The starting design is a nanobody that sits on its target, a type II toxin-antitoxin system VapC family toxin from an unclassified Rhizobium, through its CDR3 loop. The structures and binding effects described here are all model predictions, not experimental findings.

Target sequence: MSVIIDTNVLVRAIVQDNAEEAERAMAVLAAHEVVIPNQTFCELIWVLGRVYKLSHGELIGVVSAWSDTEGVVVDTAAVAAGLAIMKRGGDFADGIVAFEGRRMGGSVLATFDRRAARILADEGNECILV

Starting nanobody: QVQLVESGGGSVQAGGSLRLSCAASGYISSIANFGWFRQAPGKEREGVAALKRRSGSTYYADSVKGRFTVSLDNAKNTVYLQMNSLKPEDTALYYCAASRRELLLPFIEINYDYWGQGTQVTVSA

Modelled complex:
Amino acid sequence: MSVIIDTNVLVRAIVQDNAEEAERAMAVLAAHEVVIPNQTFCELIWVLGRVYKLSHGELIGVVSAWSDTEGVVVDTAAVAAGLAIMKRGGDFADGIVAFEGRRMGGSVLATFDRRAARILADEGNECILV
Amino acid sequence: QVQLVESGGGSVQAGGSLRLSCAASGYISSIANFGWFRQAPGKEREGVAALKRRSGSTYYADSVKGRFTVSLDNAKNTVYLQMNSLKPEDTALYYCAASRRELLLPFIEINYDYWGQGTQVTVSA
Repeated sequence: MSVIIDTNVLVRAIVQDNAEEAERAMAVLAAHEVVIPNQTFCELIWVLGRVYKLSHGELIGVVSAWSDTEGVVVDTAAVAAGLAIMKRGGDFADGIVAFEGRRMGGSVLATFDRRAARILADEGNECILV
Repeated sequence: QVQLVESGGGSVQAGGSLRLSCAASGYISSIANFGWFRQAPGKEREGVAALKRRSGSTYYADSVKGRFTVSLDNAKNTVYLQMNSLKPEDTALYYCAASRRELLLPFIEINYDYWGQGTQVTVSA
């Protein structure tokens, strides 16, 4: 049985600050093939960075390790795009947004964020700064 | 309560080797994971190598794979980090850390309960 994983299950398994919940979360992940949607990844990275104060390097490590784990199904191309942005110092979610938008037929990303636009453009994502 | 004491740091020329030791004392039966972290001046602390005590499984940062080896001597309750082919970018303060839980991801600092004071490694060009 393939199980779709929500953000809180991953947070409990990764942070492991509540032993009982962490054990239950890890048991689910060990017993099944799991699917991690792009939305779950984006939420996870935000929570880990904002709430738990993980460093940028730690966040890259989380996405990389999780997407490389056998029995874990991810949107490989989207996650790779997100990771590429993170490795330039950008936000994972910006890479996901740009990738998903292009897949739906978009060609240019409009954003208020000057730094995000520069990083996205360096990875070949055309942007309009608004 | 667990205490960790690192030793074996020092200065070495690029290409050289050092072996760091981390002696654990106290309630060490509670320890499930050991990790080595390092912090270069002006940089974030980063995971280098880790070892699961029960399985013996080892994990390495990409930057040190093939050059560093982590090991555990259960009889001495001492974790080692063998560092070969050292580069100037390996210059950092190296910390030993331990966790009471088997860690799903070994390089997440907040999951480590106990930390040593660090031992300095300096690699000259």

Numbering is sequential along each chain, with no antibody scheme. The binder's L104 rests on target A13 and W66, L105 on I14 and V62, I108 on L54, and I110 on V15, Y52 and L54. Binder R101 touches A19. The backbones of binder E102 and L104 hydrogen-bond to target Q16, and that of E109 to E58, while N111 bonds to the target backbone at I14.

Each mutant is compared with the parent sequence, the best design so far. Substitutions are always in the binder.

Q: What does R101V/L104W/N111Y do?

A: Predicted binding is far weaker, and no reliable pose emerges. Tryptophan may crowd the site by target A13 and W66, or tyrosine may forfeit N111's hydrogen bond, but the substitutions cannot be separated.

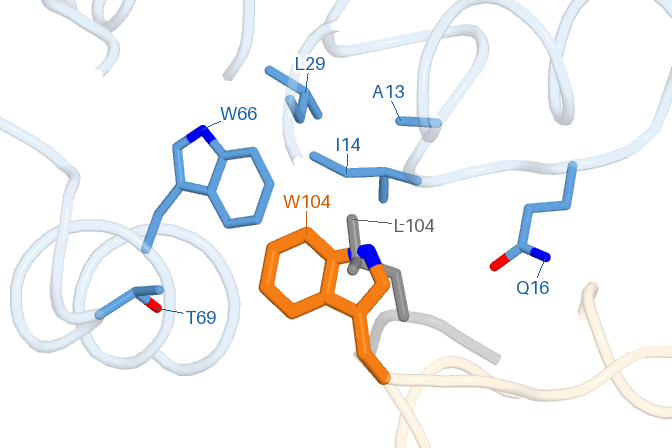
L104W laid onto the parent's pose near target A13 and W66, with the old side chain gray, the new one orange and target residues blue. Only one of the repeated predictions is pictured each time, with dashes for its possible hydrogen bonds; the text follows the consensus of the predictions, so the two can differ.

Q: How does L103W/I108V fare?

A: It ranks far lower, with its placement uncertain. L103 only grazes target Q16, so tryptophan adds bulk where little contact exists, while valine shortens the side chain resting on L54. Either could be responsible.

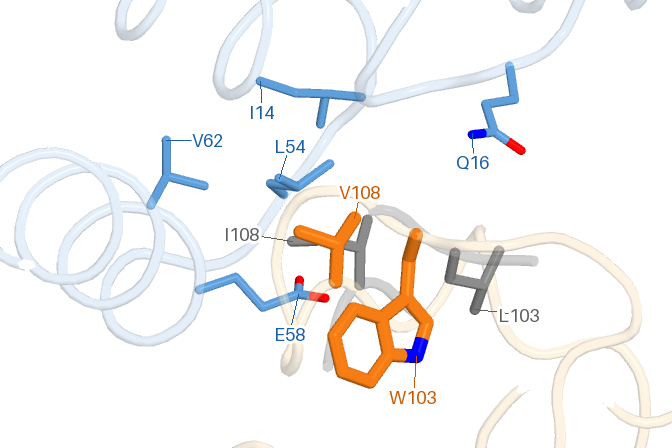
L103W and I108V near target Q16, L54 and V62.

Q: And E102W/L103N/N111K?

A: Predicted binding is again much weaker, with no trustworthy pose. E102 and L103 lie by target Q16, and lysine may be a poor stand-in for the short amide that bonds to the I14 backbone.

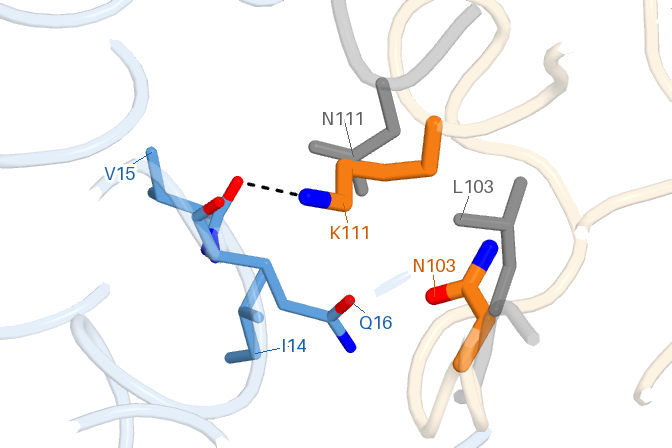
L103N and N111K near target I14, V15 and Q16.

Q: What comes of L104Y/F107Q/N111G?

A: The mutant ranks lower. Y104 keeps target A13 and W66 and reaches L29, but the backbone bond to Q16 goes. G111 has no side chain to hold I14 and V15. Q107 brushes G61 and A65 instead of E58, and binder I108 slides from L54 to V62. Binder D62 also nears the like-charged target D68.

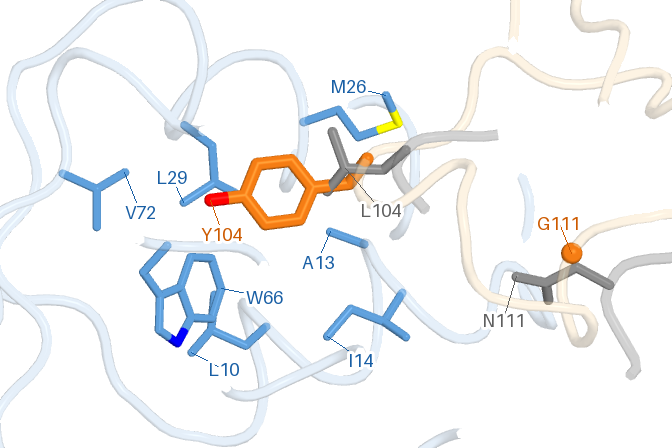
L104Y and N111G with target A13, I14, L29 and W66.

Q: What about E102D/I108M?

A: This pair ranks far lower and cannot be placed reliably. E102 bonds to target Q16 through its backbone, which aspartate shares, so contacts offer no explanation there. Flexible methionine may sit less snugly on L54 than isoleucine.

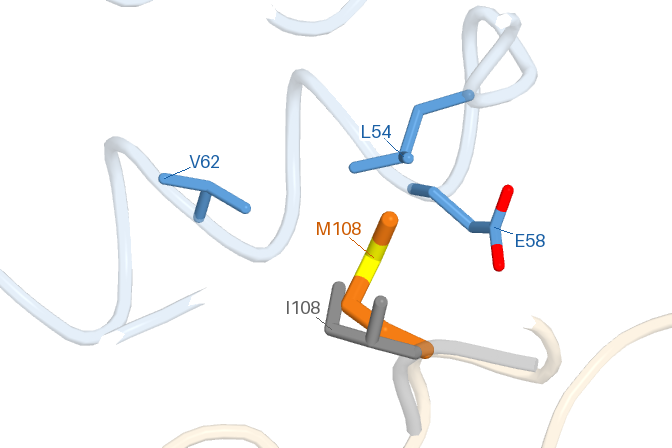
I108M laid onto the parent's pose near target L54, E58 and V62.

Q: What does L104R do alone?

A: It makes predicted binding far weaker and leaves no dependable pose. Leucine lies against the nonpolar target A13 and W66, where burying a charge is probably costly.

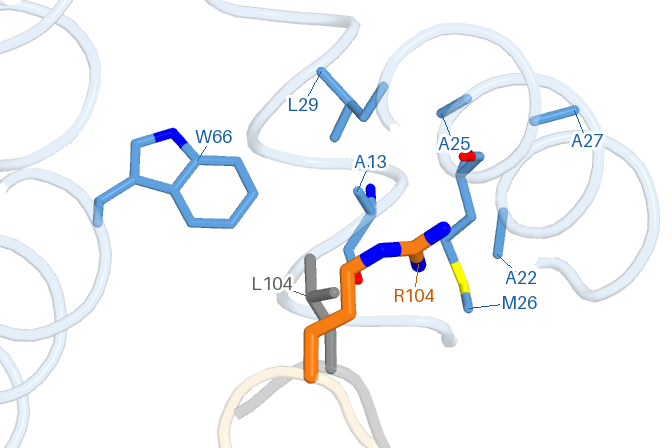
L104R laid onto the parent's pose near target A13, M26 and W66.

Q: Does F107V matter?

A: It ranks far lower, and the pose becomes uncertain. F107 merely skims target E58, so its contacts do not explain this. The ring may help shape the loop.

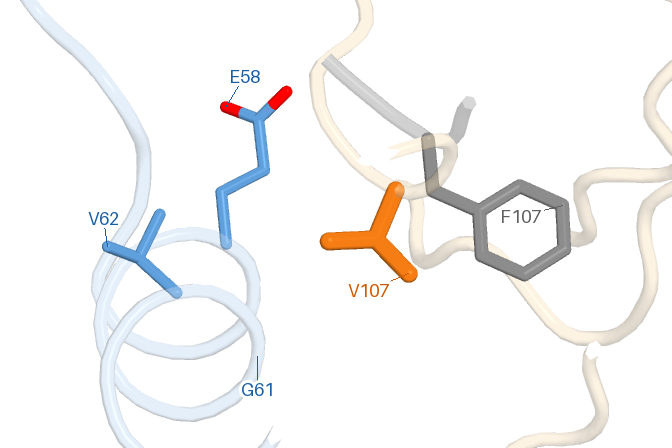
F107V near target E58, G61 and V62.

Q: What happens with L104Y by itself?

A: Predicted binding is stronger. Tyrosine keeps target A13, W66 and the backbone bond to Q16, extends to M26 and L29, and hydrogen-bonds to W66. Binder I108 also gains I14. The ring seems to fill this hydrophobic site better than leucine, which points to F107Q or N111G as the cost in the earlier triple mutant. L104Y enters the parent sequence.

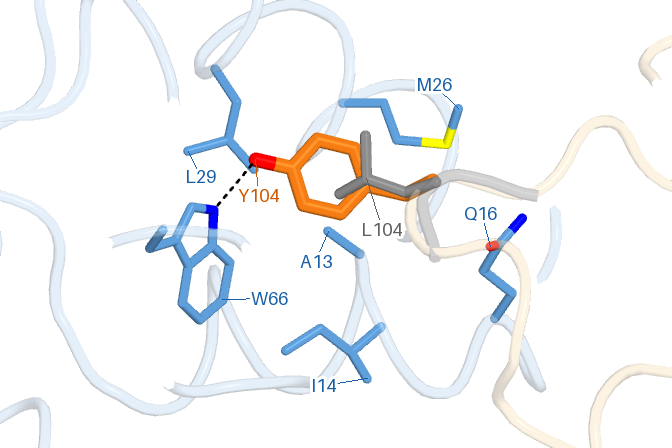
L104Y among target A13, M26, L29 and W66.

Q: How does R101M/E109L compare?

A: It ranks higher, and both substitutions are carried forward. M101 lies on target Q16, where arginine touched A19. L109 keeps the backbone bond to E58 and packs against it, without glutamate's like charge. Relieving that repulsion plausibly helps, though neither substitution is tested alone. Binder framework residue E44 also meets target S55.

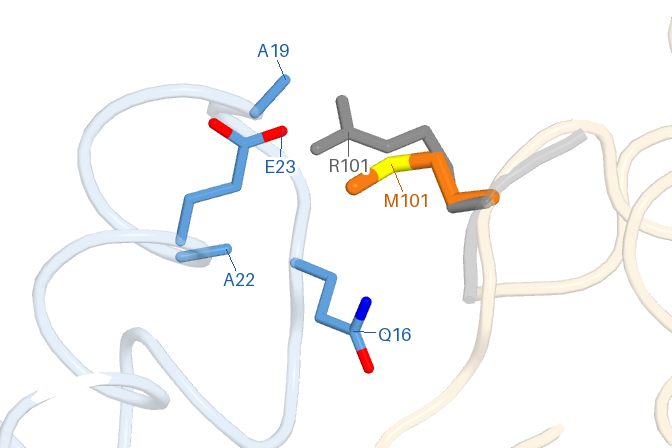
R101M near target Q16 and A19.

Q: What follows from Y104L/L105V/L109A?

A: Predicted binding becomes far weaker. L104 retains target M26 and W66 but gives up A13, L29 and the Q16 bond. A109 still bonds to E58 but no longer packs there. V105 keeps I14 and V62 and adds A65. Every side chain shrinks, probably loosening the fit.

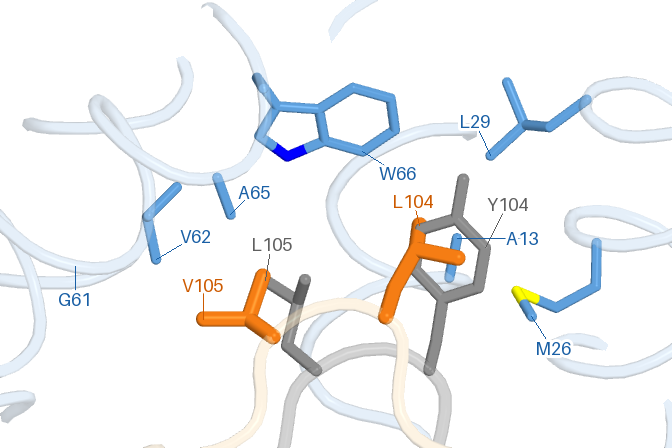
Y104L and L105V near target M26, L29, V62 and W66.

Q: Where does I108W land?

A: It ranks far lower, without a credible pose. Isoleucine sits against target I14 and L54, and the large indole probably does not fit there.

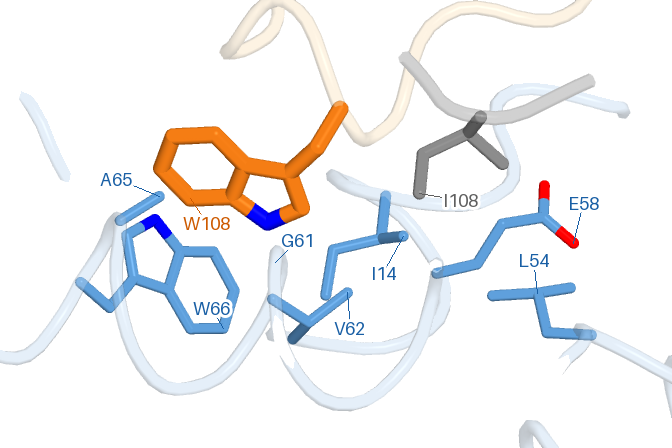
I108W laid onto the parent's pose near target I14, L54 and V62.

Q: What about N33T, in CDR1?

A: Predicted binding is essentially unchanged. Neither side chain makes lasting contact with the target, and the parent sequence keeps N33.

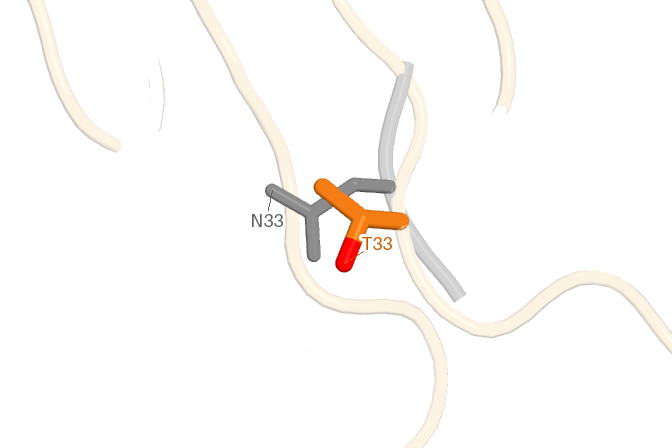
N33T, with no target residue close enough to draw.

Q: How does L105V/I108V do?

A: The mutant ranks far lower. V105 keeps target I14 but trades V62 for A65, and V108 keeps L54 but loses I14. Binder N111 loses a hydrogen bond that it makes to the V15 backbone in the parent. A new salt bridge from binder D62 to target K87 apparently cannot offset the thinner packing.

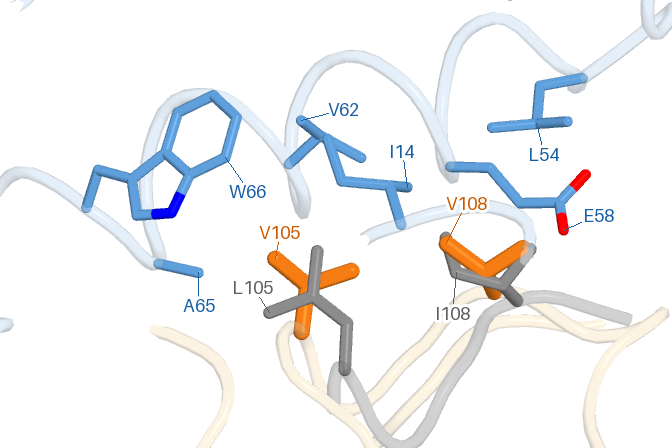
L105V and I108V near target I14, L54, V62 and A65.

Q: What is the effect of L103P/L105I/I110R?

A: Predicted binding is stronger, and this becomes the parent sequence. I105 adds target A65 and W66 to I14 and V62. I110 only grazes its neighbours in the parent, whereas R110 packs on V15 and hydrogen-bonds to the Y52 backbone. P103 brushes Q16, as leucine does, and may stiffen the loop. The gain belongs to the set, and comes despite lost contacts of binder E44 with S55, I108 with I14, and the Y104 backbone with Q16.

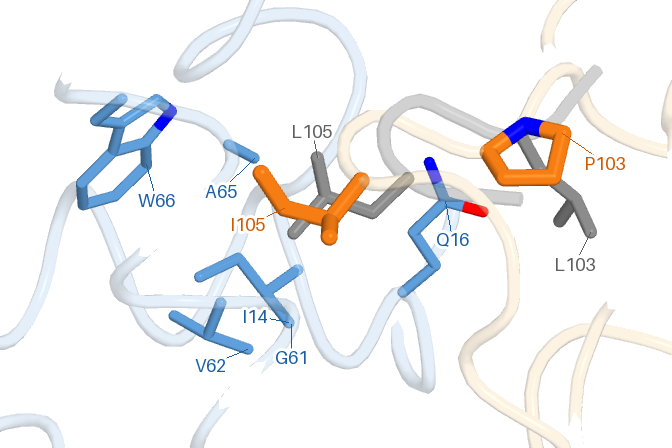
L103P and L105I near target Q16, I14, V62 and W66.

Q: What does I105N do?

A: It ranks far lower and has no convincing pose. Asparagine is near isoleucine in size, but its amide probably lacks good partners against target I14, V62, A65 and W66.

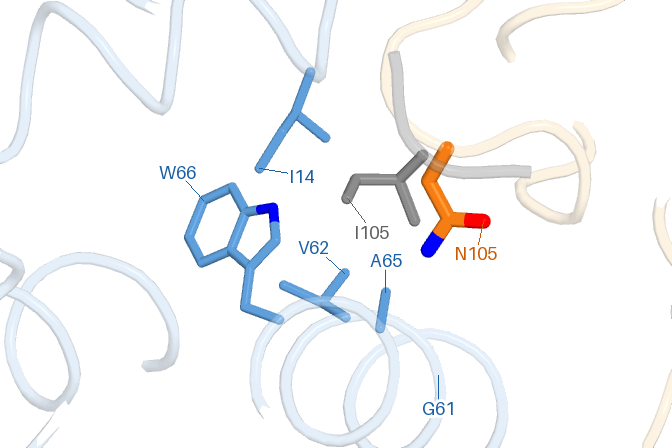
I105N laid onto the parent's pose near target I14, V62, A65 and W66.

Q: And N111L?

A: Predicted binding is weaker. Asparagine hydrogen-bonds to the target backbone at I14 and V15, while leucine only rests on Q16. Binder I108 regains I14, but the lost bonds seem to matter more.

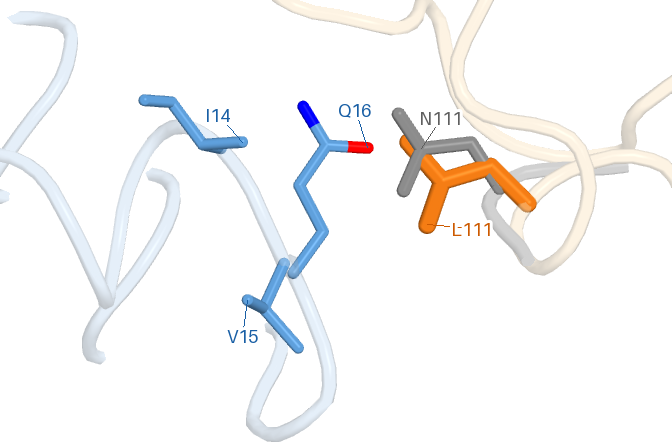
N111L near target I14, V15 and Q16.

Q: How does M101A/I105F fare?

A: It ranks far lower. A101 loses methionine's contacts with target Q16 and A19. F105 touches the same residues as isoleucine, though its bulk may shift the loop. Binder N111 loses its V15 bond, while Y104 gains a hydrogen bond to W66 and R110 a salt bridge to D17. Neither substitution can be blamed alone.

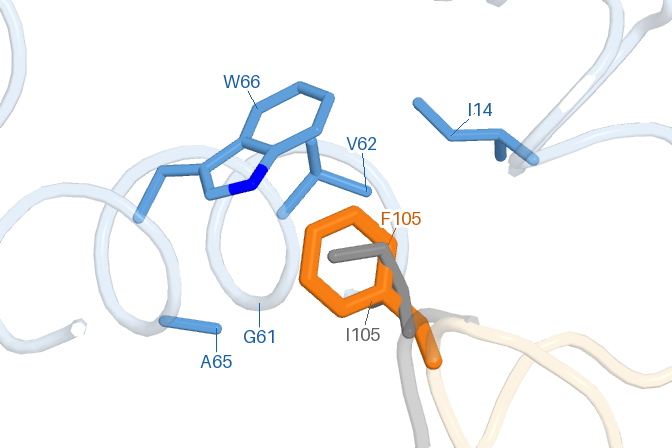
I105F near target I14, V62, A65 and W66.

The best design overall carries R101M/L103P/L104Y/L105I/E109L/I110R. Its predicted binding is far stronger than the start's, and its interface is modelled with confidence. Outside CDR3, binder E44 hydrogen-bonds to target S55 and the G57 backbone.

Final nanobody: QVQLVESGGGSVQAGGSLRLSCAASGYISSIANFGWFRQAPGKEREGVAALKRRSGSTYYADSVKGRFTVSLDNAKNTVYLQMNSLKPEDTALYYCAASRMEPYIPFILRNYDYWGQGTQVTVSA

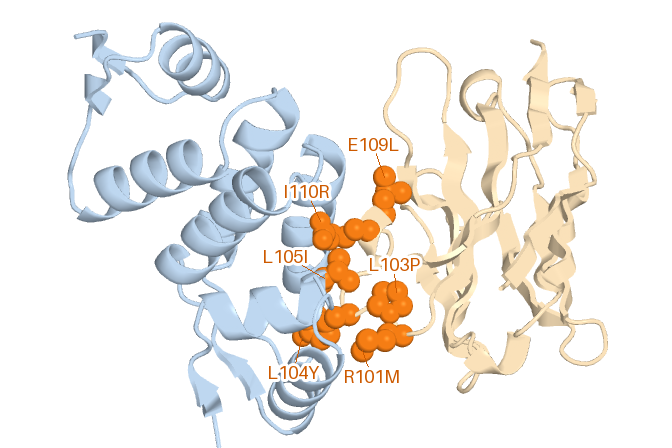
The final complex, with the target pale blue, the binder pale orange and side chains that differ from the start as orange spheres.

For this target, the predictions favor a closely fitted hydrophobic CDR3 held by hydrogen bonds involving the backbone. They prefer tyrosine at binder position 104, against target A13, M26, L29 and W66, and isoleucines at 105, against I14, V62, A65 and W66, and at 108, against L54. Asparagine at 111 secures the target backbone at I14 and V15, and F107 is worth keeping despite its slight contact. With less certainty, since they arrive in groups, the predictions favor methionine at 101, proline at 103, uncharged leucine at 109 beside target E58, and arginine at 110 reaching the Y52 backbone. They disfavor arginine at 104, a polar amide at 105, tryptophan at 108, losing the amide at 111, and combinations that shrink the hydrophobic side chains.